# A nanobody against a glycolipid transfer protein domain, mutation by mutation

The starting design is a 117-residue nanobody set against a glycolipid transfer protein domain-containing protein from Streptophyta.

Target: MAEEPSVFGPTLGILAHVRGENNNLLTEPFLDVCRSMLPVVDKFGSSMALVKSDVGGNIGRLDAKYATDTTSYYLLYDIVRKEVADKTAKNSNSCTNGLLWLTRAMDFLVELFRNLLVHPDWTMSQASNEAYAGTLKKWHGWMASAAFTVAMKLVPDRKKFYELLGGGNLNTDIETFVTTFAPILQENHNFLKSVGMDDLKAS

Starting nanobody: QVQLVESGGGLVQSGDSLRLSCTASGRLGPSYAMGWYRQAPGKRRELVADISYFGLTNYADSVKGRFTISRDNTKDTVYLQMNSLKPEDTAVYYCNARNILSGYDYWGKGTQVTVSS

Backbone model:
């Protein structure tokens, strides 16, 4: 038995509990899933400093809103519904914008790990660049795109990266993460689209 | 949570130079660009210049060649060197720090720059 827990262990555990009554996404567990990815992002080193900074900030904004009224904001989407009703959802500092960009950042991570799983012969740079092109790039301005180009030259070697993630069943954990989290992220996009908030650009 | 504090504004003559600085009260991190906007009375706030954490710059056409933006990441401080000032540069200058990935931003209170002929 060489099954040491991978870095994904906490994330997979939380994912099992992100839904409550009527299958609705719950604020706290959803943010906990996203927060649990920060140690995973750390394994990329400086190459993902931009992503870590952005994800941390968006989690913080949503968590701060949740803390103001844990009853009213128990369901994730009620944060967004409040801002839509108040006509503040499109503001750059809104929690709706925070959820949109948090979801998009998680799309990037899911796609990156999918690339590693599906393309065992790709380098980390290939996997990362393809994930960026397929998820975040179309929403970013030139400063962000240029920064990602530079950052993706600093991604760790694939073999080294796998050693940093740990665990004897790493590919199984990656597959479970991708297949479980991707539908949740798509549900976020479907909801945001239904309120006209899924097409905002960074600049 | 993060506050931006501008300094360096003032009253000068046409052709003079000024240097603005702006310091963030907390660590911004690499996803933040810092920069300067300005607003003259009766006009919309407009970008003057910004600079990414990694040194990429952008300037308004009206200030290219006269203004230079720079940044000290260890101090979370951005500088705007304004040379060959014109009366048209008269405005309140606002520091901005903006997350280039998600658009979240912070604004300073502004500093007045007045250029007399």

All structures and changes in binding are computed, and none has been checked by experiment. Residues are numbered sequentially along each chain, rather than by an antibody scheme.

The binder's CDR3 loop makes most of the contact: Leu101 sits among target Leu50, Asp54, His140 and Phe148, while binder Asn99 and Ser102 hydrogen-bond to target Asp54. CDR1 lies along the target helix carrying Ser53, and CDR2 reaches target Trp142 and Ala147. Each design mutates the baseline, the best binder up to that point, and is compared with it.

## 1. Leu56 to Met, Arg98 to Gly

Predicted binding is about unchanged, so the baseline stays. In CDR2, Met56 keeps leucine's contact with target Trp142 and adds Met143, Ala146 and Ala147. In CDR3, Arg98 only grazes the target's C-terminus, and glycine makes no lasting contact. A wider hydrophobic footprint does not guarantee a gain.

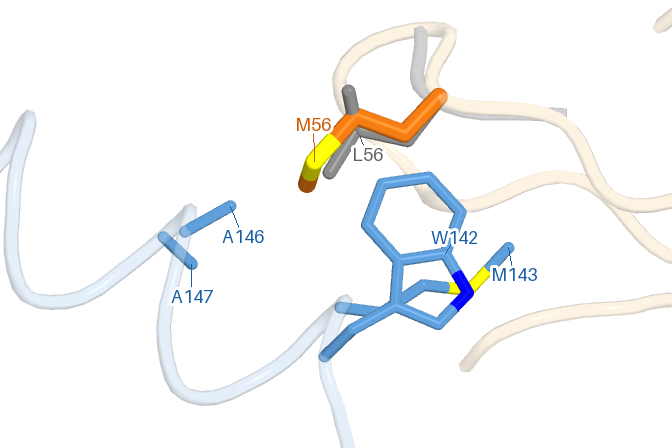
Leu56 to Met beside target Trp142, Met143, Ala146 and Ala147, with the old side chain gray, the new one orange and target residues blue. In every panel, a dashed line is a polar contact in that particular model; the discussion ignores those that don't recur across predictions.

## 2. Thr57 to Ile, Tyr104 to Phe

This design is predicted to bind more tightly and becomes the baseline. Position 57 in CDR2 stays marginal. Phe104 in CDR3 retains tyrosine's contacts with target Arg61 and Asn93 and adds Ser92. Losing the hydroxyl may let the ring settle closer, though either mutation could be responsible.

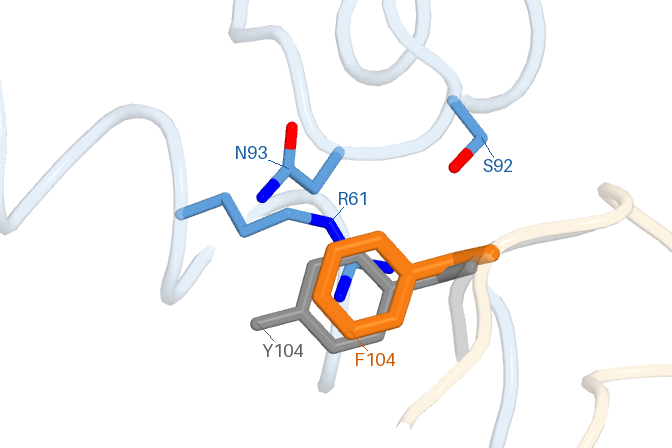
Tyr104 to Phe near target Arg61, Ser92 and Asn93.

## 3. Asp50 to Leu, Ile57 to Ser, Leu101 to Asp

The model finds this design far less likely to bind and cannot place it reliably. In the baseline, binder Asp50 in CDR2 touches target Met143, and Ile57 is peripheral. Asp101 would bring a negative charge into leucine's largely hydrophobic pocket, beside target Asp54, a plausible but unisolated cause.

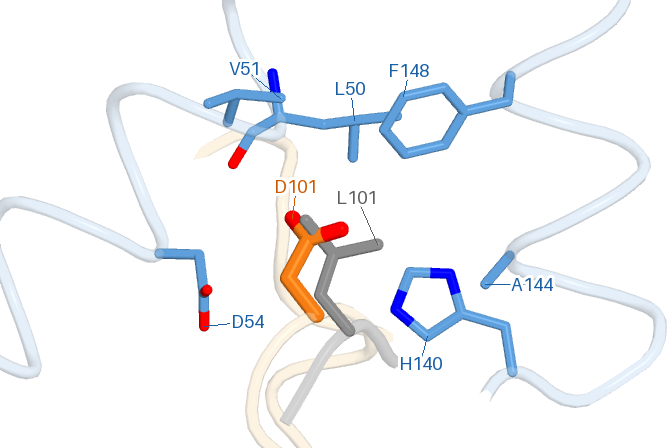
Leu101 to Asp, overlaid on the baseline pose, near target Leu50, Asp54, His140 and Phe148.

## 4. Ile51 to Phe, Asn99 to Asp, Leu101 to Gln

These mutations are predicted to be severely damaging, and no dependable pose emerges. Binder Ile51 in CDR2 only brushes the target. Asp99 would replace a hydrogen-bond donor to target Asp54 with a like charge, and Gln101 would put a polar group in the pocket. Either could hurt.

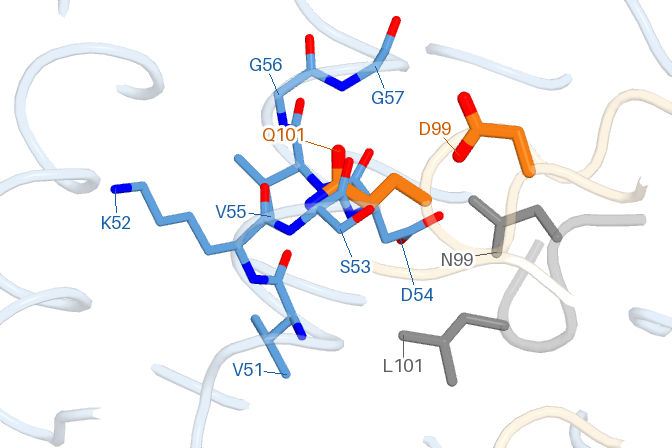
Leu101 to Gln and Asn99 to Asp, overlaid on the baseline pose, around target Val51, Ser53 and Asp54.

## 5. Asn58 to Asp, Asp105 to Lys

The pair is predicted to be advantageous and is carried forward. Binder Asp58 in CDR2 rests against target Trp142, which asparagine only skimmed. In CDR3, Asp105's hydrogen bond to target Ser92 gives way to a backbone bond between Lys105 and target Asn93. Binder Ile100 also reaches target Leu50, so several changes may contribute.

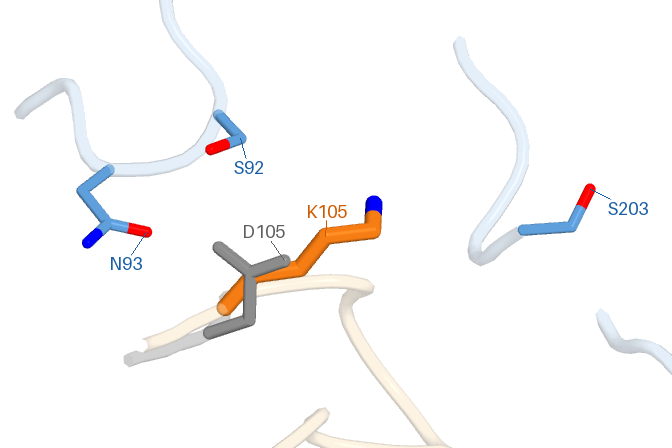
Asp105 to Lys near target Ser92, Asn93 and Ser203.

## 6. Ser31 to Asn, Phe54 to Glu, Phe104 to Gln

Tighter binding is predicted, making this the new baseline. Asn31 in CDR1 keeps serine's hydrogen bond to target Ser53 and adds contact with Asp54. Binder Glu54 in CDR2 largely gives up phenylalanine's contact with target Leu50. Gln104 covers less surface than the ring but hydrogen-bonds to target Asn58, as binder Ser102 now does too. This richer polar network may explain the gain.

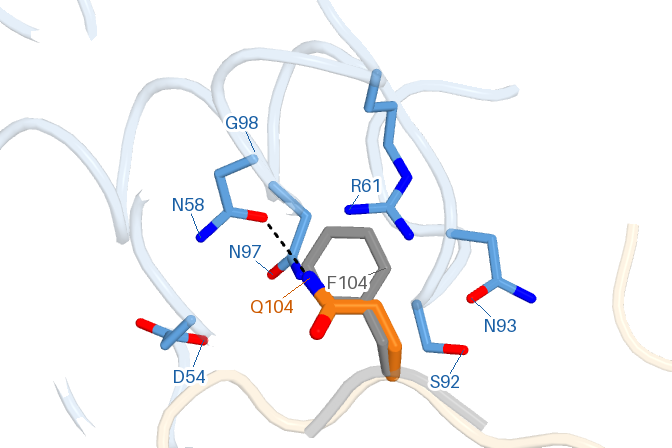
Phe104 to Gln near target Asn58, Arg61 and Asn93.

## 7. Pro30 to Val, Leu101 to Glu, Gln104 to Phe

The design is predicted to bind much more weakly. Val30 in CDR1 loses proline's contact with target Ser53, and Phe104 cannot hydrogen-bond to target Asn58. Glu101 bonds to target His140 but abandons Leu50 and Phe148, and its charge lies close to target Asp54, probably repelling it.

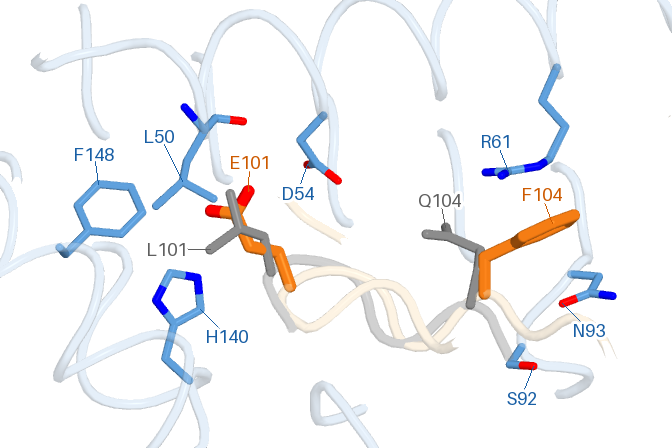
Leu101 to Glu and Gln104 to Phe, with target Leu50, Asp54, Arg61, His140 and Phe148.

## 8. Pro30 to Val, Leu101 to Glu

Binding is again far less likely, by the model, which settles on no trustworthy pose. Keeping binder Gln104 therefore does not rescue the other two mutations.

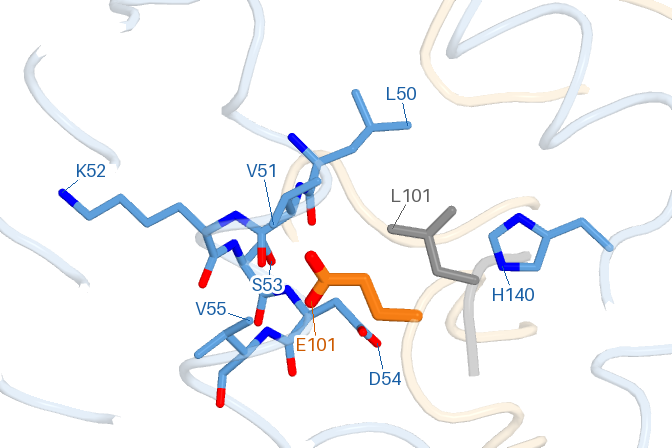
Leu101 to Glu, overlaid on the baseline pose, near target Leu50, Asp54 and His140.

## 9. Leu101 to Glu, Gln104 to Phe

This pair is also predicted to be heavily damaging, even with binder Pro30 intact. Glu101 again sits near target Asp54, which loses its hydrogen bonds from binder Asn99 and Ser102. The extra charge seems to disrupt its neighbours as well.

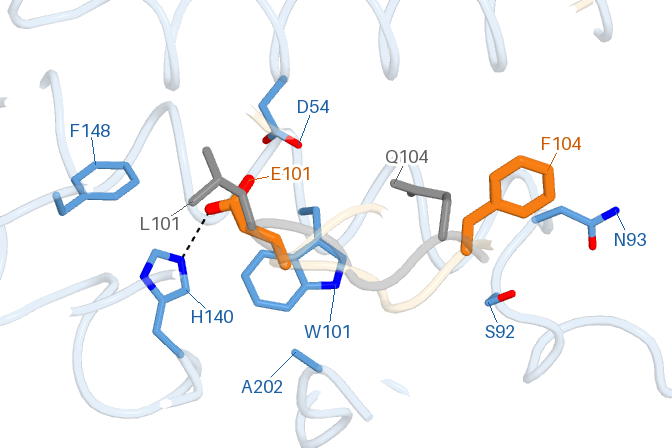
Leu101 to Glu and Gln104 to Phe, with target Asp54, Asn93, Trp101 and His140.

## 10. Pro30 to Val, Gln104 to Phe

Predicted binding is weaker, though less drastically so. Val30 retains only target Leu50, and neither Phe104 nor binder Ser102 bonds to target Asn58. Designs 7 to 10 together point to Glu101 as the main source of the large losses. Phe104, part of a gain in design 2, here replaces a hydrogen-bonding glutamine instead of tyrosine.

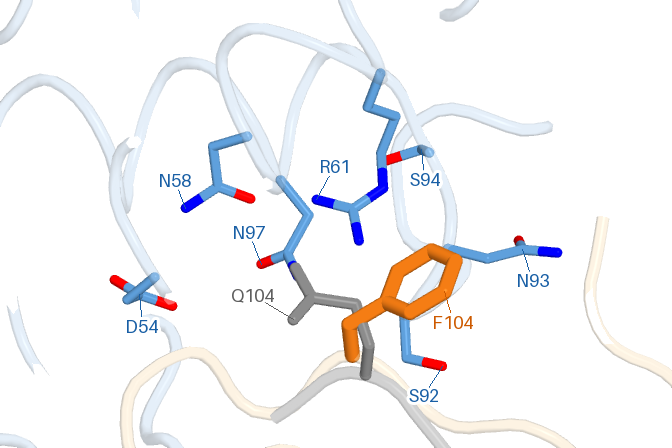
Gln104 to Phe near target Asn58, Arg61, Ser92 and Asn93.

## 11. Leu28 to Asn, Asn31 to Leu

The model predicts much weaker binding for these CDR1 mutations. Position 28 remains at the fringe. Leu31 loses asparagine's hold on target Ser53 and Asp54, and although other CDR1 residues bond to Ser53, CDR2 loses contacts with target Trp142 and Met143. A nonpolar side chain probably suits this polar spot poorly.

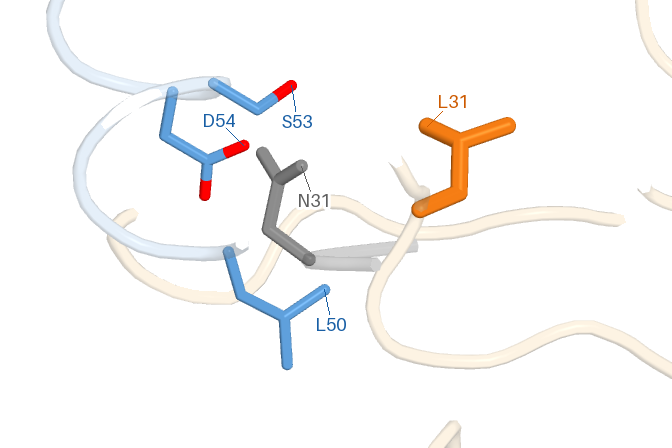
Asn31 to Leu near target Leu50, Ser53 and Asp54.

## 12. Pro30 to Val, Ala33 to Val, Gln104 to Phe

These mutations are predicted to be strongly damaging. They differ from design 10 only by Val33 in CDR1, which appears to deepen the loss. It presses on target Met143, which alanine scarcely reaches, and binder Asn31 loses its bond to target Ser53. The added bulk may displace the loop.

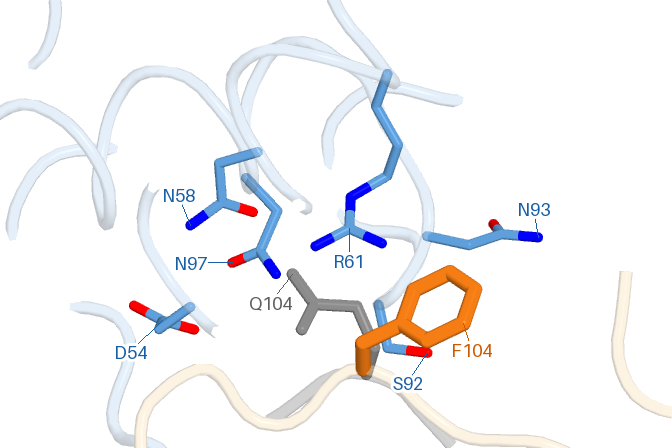
Gln104 to Phe beside target Asp54, Asn58, Arg61 and Asn93.

## 13. Leu56 to Ile, Lys105 to Glu

This design is far less likely to bind, by the model. Ile56 keeps target Trp142 and adds Ala146 and Ala147. Glu105 loses the baseline's backbone bonds to target Ser92 and Asn93, and binder Ser102 loses its bonds to target Asp54, Asn58 and Asn97. As design 5 also hints, an acid at 105 may be unfavorable, but neither design isolates it.

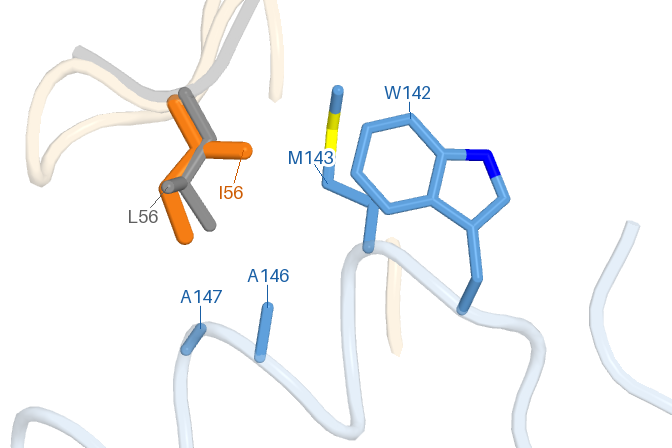
Leu56 to Ile beside target Trp142, Met143, Ala146 and Ala147.

## 14. Leu101 to Met, Ser102 to Leu

Much weaker binding is predicted. Met101 reproduces leucine's contacts, whereas Leu102 still touches target Trp101 but loses all of serine's hydrogen bonds, including those to target Asp54 and Asn58. Position 102 is the likelier cause.

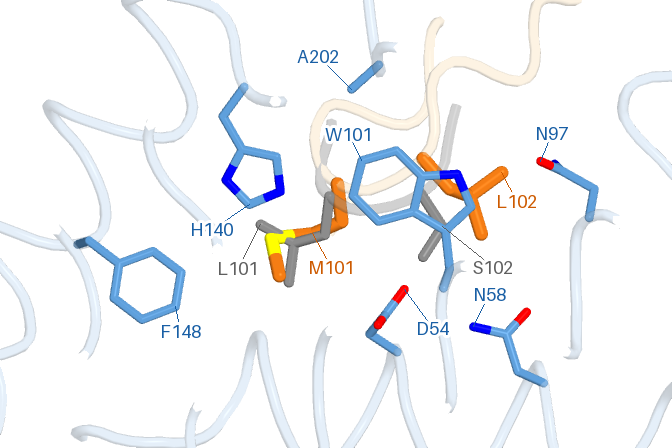
Leu101 to Met and Ser102 to Leu among target Asp54, Asn58, Trp101, His140 and Phe148.

## 15. Asp58 to Asn, Ser102 to Tyr

The pair is predicted to be very damaging. Binder position 58 is marginal before and after. Tyr102 hydrogen-bonds to target Arg61 but merely lies against Asp54 and Asn58. Its hydroxyl probably sits too far out to replace serine's.

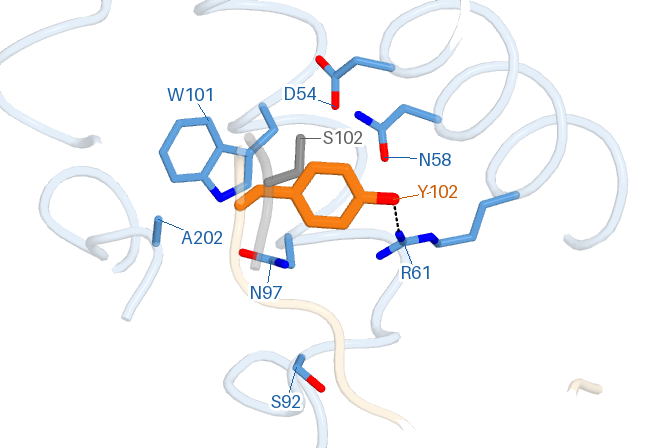
Ser102 to Tyr near target Asp54, Asn58, Arg61 and Trp101.

## 16. Asp50 to Glu, Leu101 to Phe

These mutations are predicted to be tolerated, and the baseline stands. Binder Glu50 keeps the contact with target Met143. Phe101 preserves the backbone bond to target His140 and trades Phe148 for Val51, Trp101 and Leu136. The pocket apparently has room for a larger hydrophobic group.

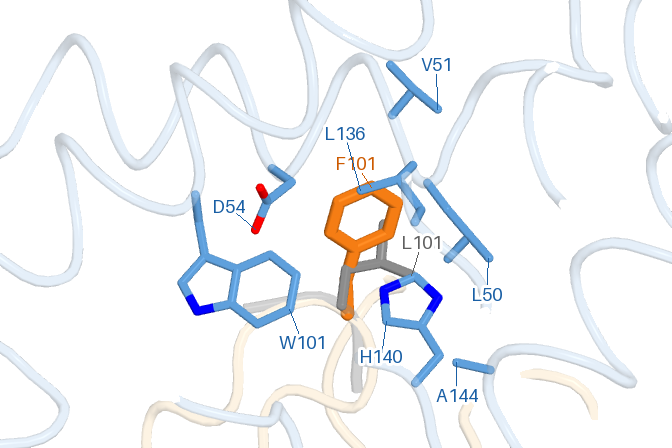
Leu101 to Phe among target Leu50, Val51, Trp101, Leu136 and His140.

## 17. Asp50 to Trp, Ser52 to Val, Asn99 to Tyr

By the model, binding becomes far less likely, with no convincing pose. The larger side chains at CDR2 positions 50 and 52 could crowd target Met143, while Tyr99 may forfeit asparagine's bond to target Asp54. Their effects cannot be separated.

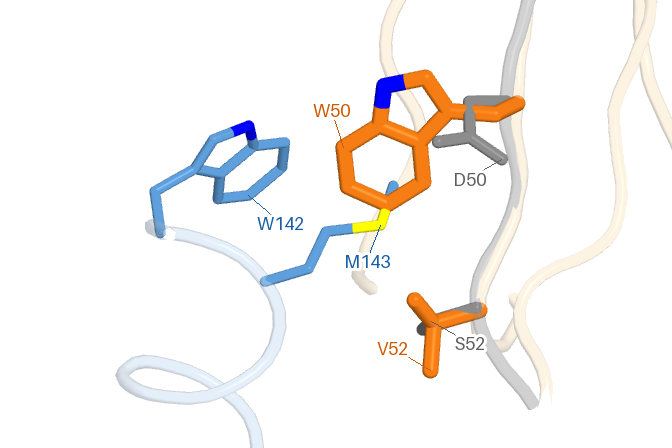
Asp50 to Trp and Ser52 to Val, overlaid on the baseline pose, near target Trp142 and Met143.

## 18. Ile57 to Val, Tyr106 to His

The design is predicted to bind more weakly. Binder position 57 only grazes target Trp142 before and after, as CDR3 position 106 does target Asn93. CDR1 loses contacts with target Ser53 and Asp54, but the mutated residues' own contacts do not explain why.

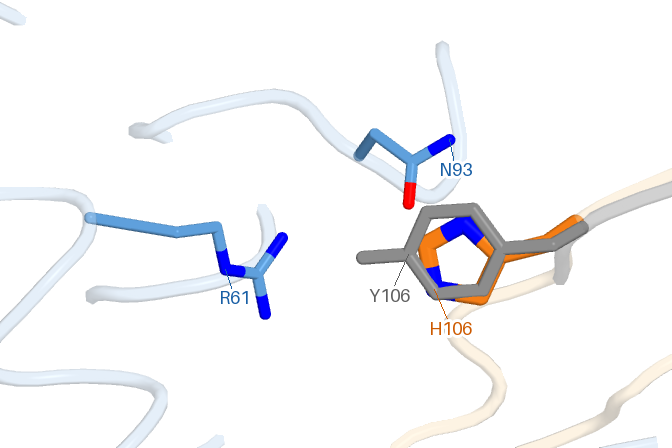
Tyr106 to His near target Arg61 and Asn93.

## What this target wants from a binder

Design 6 is the best overall. It carries Asn31, Glu54, Ile57, Asp58, Gln104 and Lys105, has a confidently modelled interface, and is predicted to bind much more tightly than the start.

Final nanobody: QVQLVESGGGLVQSGDSLRLSCTASGRLGPNYAMGWYRQAPGKRRELVADISYEGLIDYADSVKGRFTISRDNTKDTVYLQMNSLKPEDTAVYYCNARNILSGQKYWGKGTQVTVSS

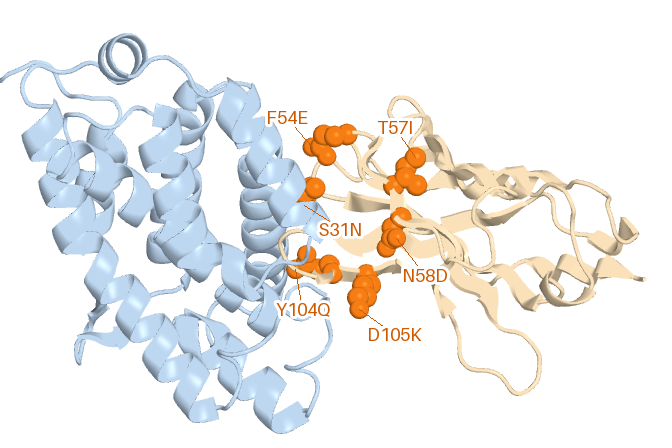
The final complex, with the target pale blue, the binder pale orange and side chains that differ from the start as orange spheres.

The predictions favor an interface carried by CDR3. Binder position 101 needs a hydrophobic side chain, leucine or possibly phenylalanine, in the pocket by target Leu50 and His140. Around it, they favor neutral hydrogen-bonding residues: binder Asn99 and a small Ser102 for target Asp54, and Gln104 for target Asn58. Lys105 accompanies backbone bonds to target Ser92 and Asn93. At the flanks, they favor keeping binder Pro30 and a polar Asn31 by target Ser53, with Leu56 and Ile100 covering target Trp142 and Met143.

They argue against negative charge near target Asp54, above all at binder position 101, and against bulk at 102 or 33. Since the mutations came in groups, most of these preferences remain inferences.